Nanobody edits against a Flavobacterium heptosyltransferase

The target was a family 9 glycosyltransferase (a heptosyltransferase) from Flavobacterium, possibly just one domain of the protein. The site was largely helical, including the target's residues 15 to 23, 43 to 51 and 147 to 152, with some adjoining loops. All structures and outcomes here came from computer prediction, and none was confirmed by experiment.

Target sequence: MLSIIGSSLDKTYPLDYMSKLIDFIAAKGDVNLLFNYMPQQNEAAKIIYDGCTEATKSKIYPTALGKNIREFIAIMDSCYLIIGNDGGAINMAKALEKPSFIVFSPWIDKKGWATFEDGINHISLHLQEFKPNLFRGKSAKIIKKETAEFYREFTPELIYPKLSTFLKTHLK

Starting nanobody: EVQLVESGGGLVQTGDSLRLSCAASGSTSSIEMMAWFRQAPGKQRELVARVFSDGRTYYADFAKVRFTISRDTAKQTVYLQMSSLRPEDTAVYYCAVWFGLTRYWGQGTQVTVSS

Numbering runs sequentially along each chain, without an antibody scheme. Every edit was in the nanobody, and each variant was built on and compared with the parent, meaning the best design up to that point.

S53E+R56S+Y58K, all in CDR2, was computed to be unfavorable. In the parent, Ser53 hydrogen bonded to the target's Asp16 and Arg152, Arg56 bonded to the target backbone at Asp16 and Gly51 and lay against Lys20, and Tyr58 rested on the target's Asp50. The variant could not be placed reliably. Adding an acid near Asp16 or shortening the arginine might have hurt, but the edits could not be separated.

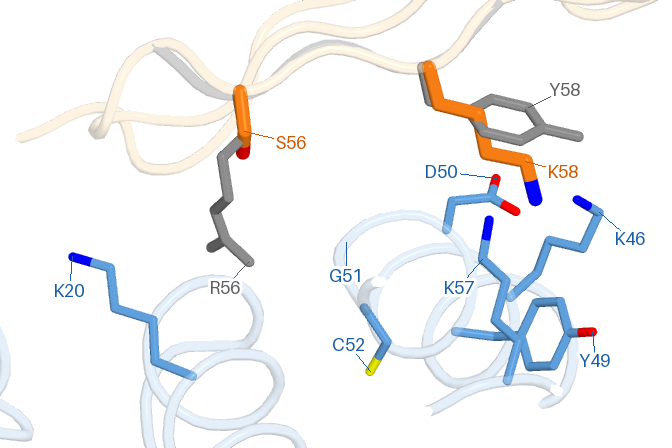
R56S and Y58K overlaid on the parent's pose near the target's Lys20, Asp50 and Gly51, with old side chains gray, new ones orange and target residues blue. Throughout, dashed lines are the polar contacts of just the one model drawn; some don't hold up in repeat predictions, and the text doesn't count them.

S30A in CDR1 was computed to be favorable and became the parent. Ser30 had only grazed the target's Glu149 and Arg152, whereas alanine packed against Ala148 and Arg152. The serine hydroxyl had no evident partner, so a plain methyl group probably suited this helix surface better.

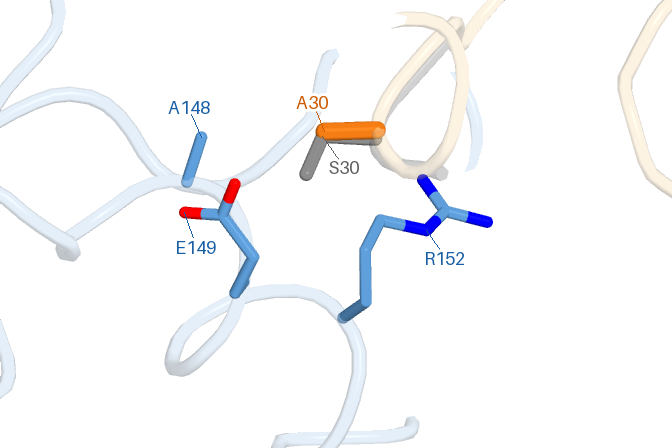
S30A beside the target's Ala148, Glu149 and Arg152.

G100Q in CDR3 came out strongly favorable in the computation and was carried forward. Glycine had hardly reached the target's Leu9 and Leu15, while glutamine extended to Ala148. The binder's Trp98 also gained packing on Leu15 and Ala44, although its Glu32 stopped packing on Asp16. A side chain here may have both filled a gap and steadied a flexible loop.

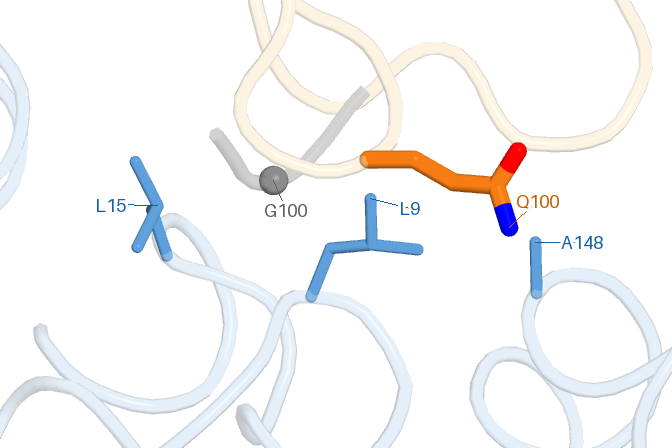
G100Q with the target's Leu9, Leu15 and Ala148.

The computed effect of F52Y in CDR2 was unfavorable. Phe52 had lain across the target's Asp16, Ile47, Asp50 and Gly51. Tyrosine added hydrogen bonds to the backbone of Ile47 and Gly51 but left Asp50. The binder's Leu101 gained packing on Leu15, while its Arg50 and Arg103 lost packing on Asp50 and Glu43, respectively. The new bonds apparently did not pay for accommodating the hydroxyl.

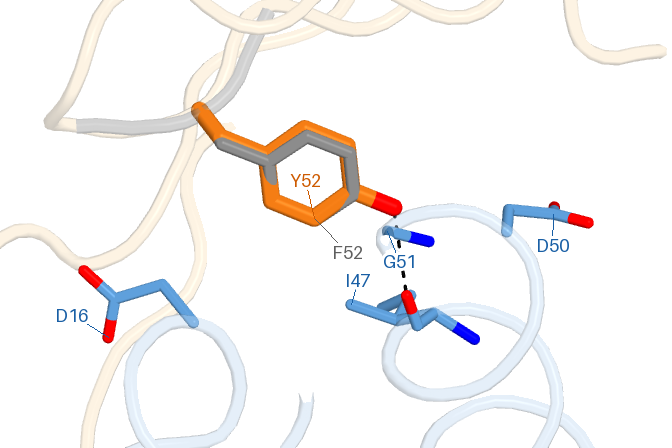
F52Y among the target's Asp16, Ile47, Asp50 and Gly51.

S29Y+M33R+R56S, spanning CDR1 and CDR2, was computed to be strongly unfavorable. Ser29 had been marginal, near the target's Glu149 and Arg152, but Met33 had covered Ile47 and Arg56 had bonded to the target backbone. No dependable pose emerged. A charge against nonpolar Ile47 could have been costly, as could losing Arg56, though neither was tested alone.

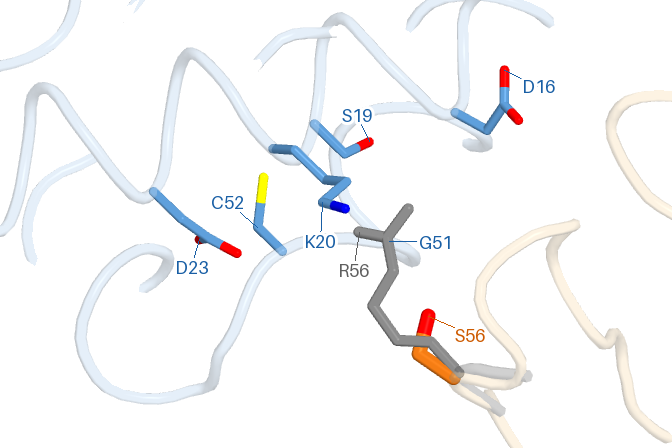
R56S overlaid on the parent's pose near the target's Asp16, Lys20, Asp23 and Gly51.

For I31Y in CDR1, the computed result was unfavorable. Ile31 had only brushed the target's Arg152, and tyrosine found no consistent partner. The binder's neighboring Ala30 lost its packing on Ala148, suggesting that the larger ring disturbed the loop while contributing nothing itself.

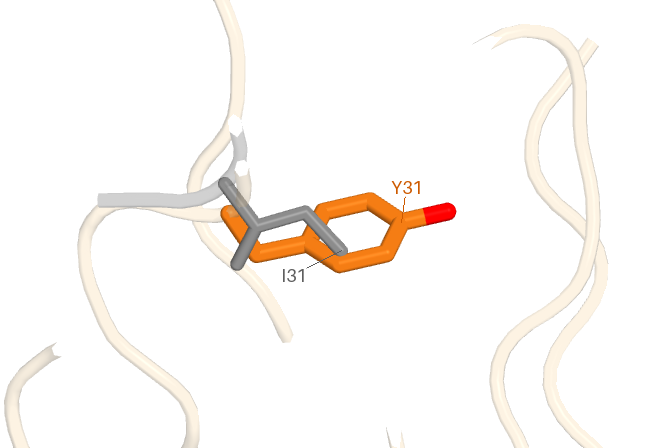
I31Y, with no target residue close enough to be drawn.

D54I in CDR2 was computed to be unfavorable by a wide margin. Asp54, salt bridged to the target's Lys20 in the starting design, made only slight contact with it by this stage. Isoleucine packed on Asp16, Tyr17 and Lys20, while the binder's Ala30 lost Arg152. These contacts did not explain so large a setback.

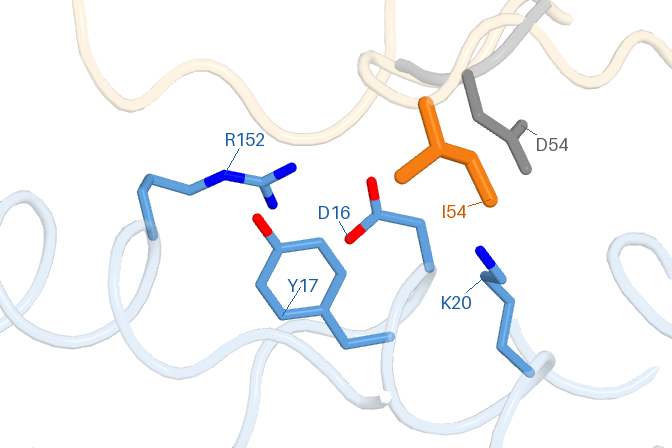
D54I with the target's Asp16, Tyr17, Lys20 and Arg152.

M33V+D54I+R103A, with an edit in each CDR, was computed to be favorable and became the parent. Valine kept methionine's packing on the target's Ile47. Ile54 again covered Asp16, Tyr17 and Lys20, and now its backbone also hydrogen bonded to Asp16. Ala103 gave up arginine's salt bridge to the target's Glu43, which the binder's Arg50 took over, though close to the positive Lys46. The binder's Ser53 lost its hydrogen bonds, and Ala30 left Arg152. Since D54I had fared badly alone, one or both companion edits presumably let the loops settle differently, but no single edit could take the credit.

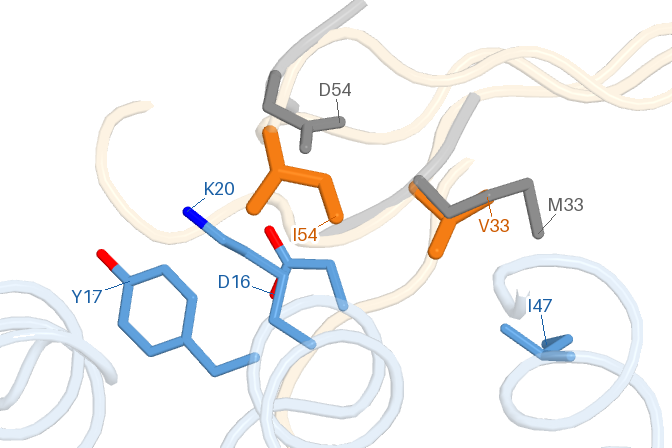
D54I and M33V with the target's Asp16, Tyr17, Lys20 and Ile47.

R50Y in CDR2 had a large unfavorable computed effect. Arg50 had formed salt bridges to the target's Glu43 and Asp50 while packing on Ile47, and with tyrosine the complex had no reliable pose. A neutral ring could not replace that charge pairing, which likely anchored the binder on this acidic stretch of helix.

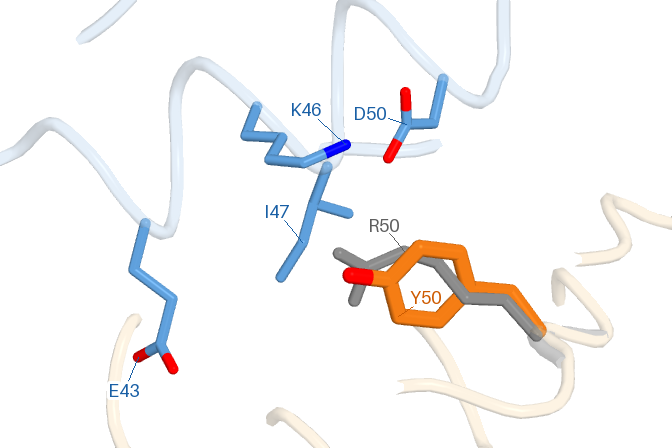
R50Y facing the target's Glu43, Lys46, Ile47 and Asp50.

E32R in CDR1 was computed to be unfavorable. Glu32 had packed on the target's Pro14 and hydrogen bonded to the backbone of Leu15, despite sitting near the like-charged Asp16. Arginine traded these for a salt bridge to Asp16 and packing on Asp16 and Tyr17. New hydrogen bonds linked the binder's Ser29 to Arg152 and Gln100 to Thr12, but both Ala30 and Gln100 lost Ala148. Glutamate's fit seemed to matter more than the charge mismatch.

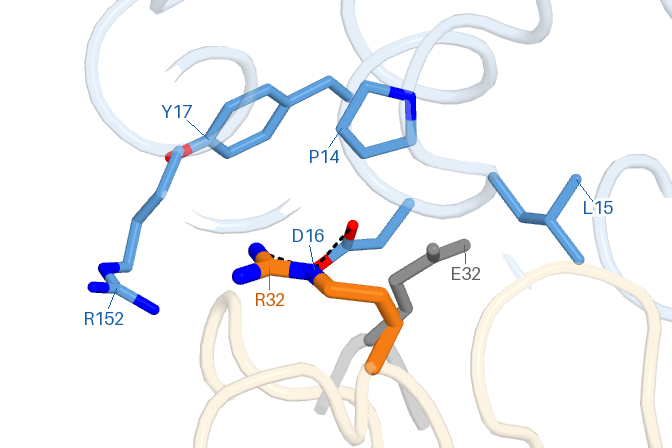
E32R near the target's Pro14, Leu15, Asp16, Tyr17 and Arg152.

The computation rated I31D+S53H+Y58F, in CDR1 and CDR2, as strongly unfavorable. The binder's Ile31 and Ser53 had been only loosely engaged. Asp31 now formed a salt bridge with the target's Arg152, His53 packed on Arg152 and bonded through its backbone to Asp16, and Phe58 kept tyrosine's contact with Asp50. The binder's Trp98 gained Ala44 and Gln100 gained Leu9, but Ala30 and Gln100 both left Ala148, and Leu101 left Ile5. Those losses may have outweighed the new contacts.

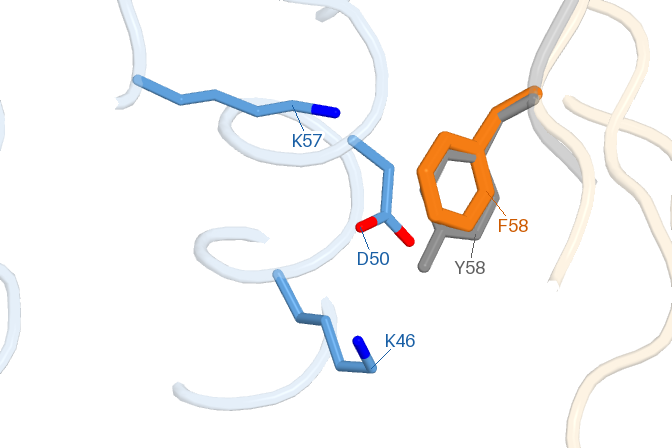
Y58F with the target's Lys46, Asp50 and Lys57.

F52Y, repeated on the current parent, was computed to be roughly neutral and was not kept. Tyrosine again exchanged contact with the target's Asp50 for hydrogen bonds to the backbone of Ile47 and Gly51. This time the binder's Arg50 lost only its closeness to Lys46, which may be why the hydroxyl was tolerated.

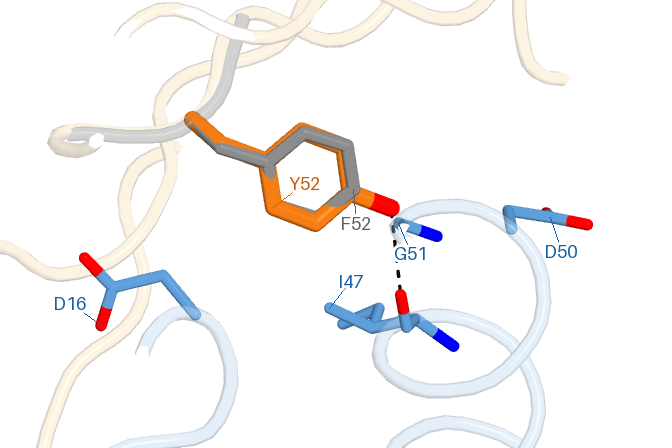
F52Y beside the target's Asp16, Ile47, Asp50 and Gly51.

Y58F alone made essentially no computed difference, so the parent stayed. Both rings rested on the target's Asp50, suggesting that this CDR2 hydroxyl was dispensable. That also pointed to I31D, S53H or both as the likelier trouble in the earlier combination.

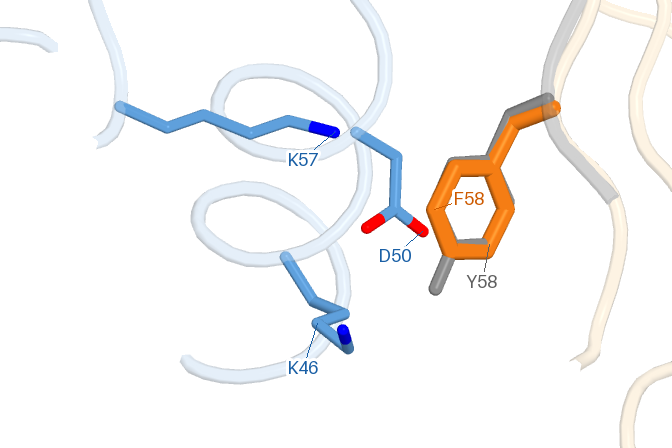
Y58F near the target's Lys46, Asp50 and Lys57.

A30S+E32D+Q100G, in CDR1 and CDR3, was computed to be heavily unfavorable. Ser30 still touched the target's Ala148, but Gly100 lost that contact. The shorter Asp32 gave up Pro14 and the Leu15 backbone, stayed near Asp16 and paired with Arg152. Added hydrogen bonds from the binder's Ser29 to Glu149 and Ser53 to Asp16 did not compensate. Undoing two earlier gains was a plausible cause, though E32D may have contributed.

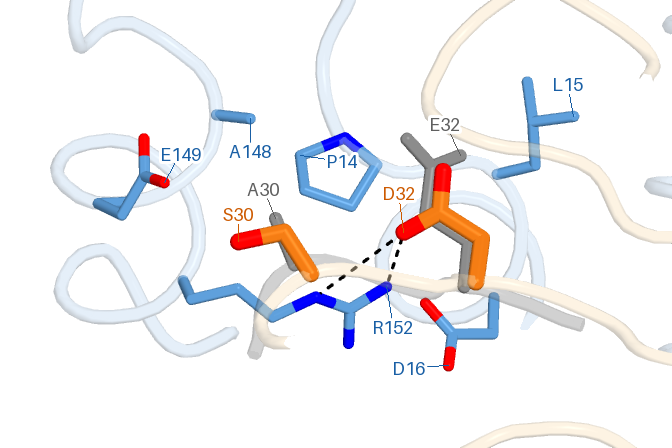
E32D and A30S with the target's Pro14, Leu15, Asp16, Ala148 and Arg152.

R56K+Y58V+L101F, in CDR2 and CDR3, gave a strongly unfavorable computed result. In the parent, Arg56 paired with the target's Asp23 and bonded to the Gly51 backbone, Tyr58 lay on Asp50, and Leu101 nestled against Ile5, Leu9 and Thr12. The variant's placement was too uncertain to read contacts from. Lysine's more limited hydrogen bonding, the missing ring at 58 or crowding at 101 could each have been responsible.

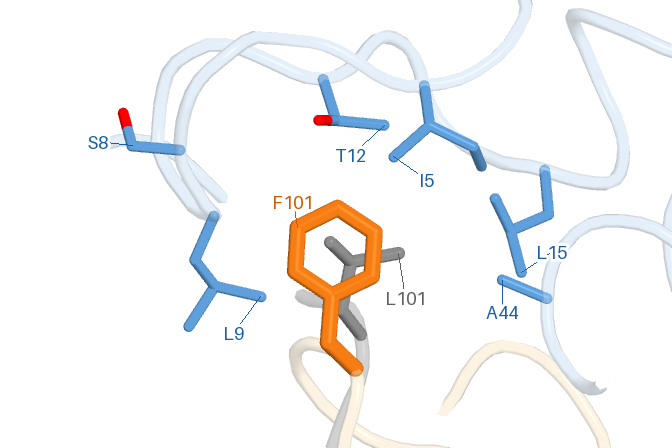
L101F near the target's Ile5, Leu9, Thr12 and Leu15.

I54L in CDR2 was computed to be unfavorable. Leucine kept the target's Tyr17 and Lys20 but lost both the packing and the backbone hydrogen bond with Asp16. The binder's Ser53 regained its bonds to Asp16 and Arg152, and Ala30 its packing on Arg152, to no net benefit. Isoleucine's branch near the backbone probably fitted this parent better.

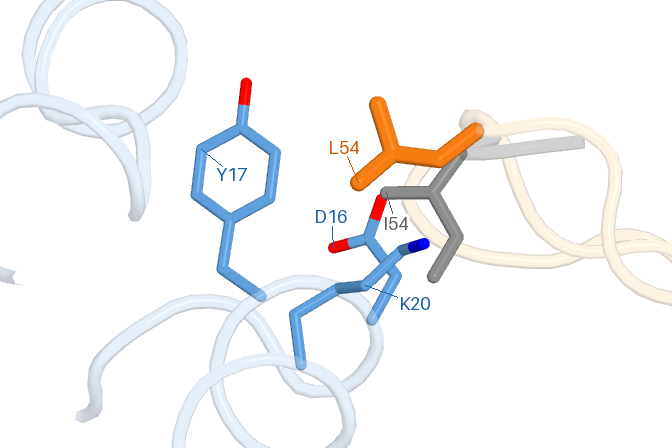
I54L against the target's Asp16, Tyr17 and Lys20.

The best design overall carried S30A+M33V+D54I+G100Q+R103A. It was computed to be far more favorable than the start, and its interface was predicted with confidence.

Final nanobody: EVQLVESGGGLVQTGDSLRLSCAASGSTSAIEVMAWFRQAPGKQRELVARVFSIGRTYYADFAKVRFTISRDTAKQTVYLQMSSLRPEDTAVYYCAVWFQLTAYWGQGTQVTVSS

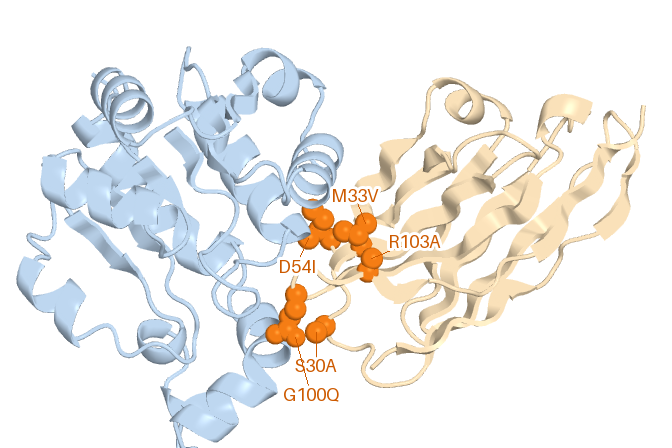
The final complex, with the target pale blue, the binder pale orange and side chains that differ from the start as orange spheres.

Taken together, the predictions favored a binder with arginine at 50 to pair with the target's Glu43 and Asp50, and with alanine at 30 and glutamine at 100 against the target's Ala148. They preferred glutamate at 32 to reach the target's Pro14 and Leu15 backbone. The target's Ile47 was covered by the binder's Val33, Phe52 and Trp98, and either phenylalanine or tyrosine served at 58. Isoleucine suited position 54, but only in the design that also carried Val33 and Ala103. The binder's Arg56 and Leu101 looked worth keeping, although they were changed only in combinations.

The predictions argued against removing the charge at 50, reversing it at 32, or placing tyrosine or perhaps aspartate at 31. Above all, extra salt bridges and hydrogen bonds were no guarantee of improvement, and variants that formed them while losing contact with the target's Ala148 were consistently computed to be unfavorable.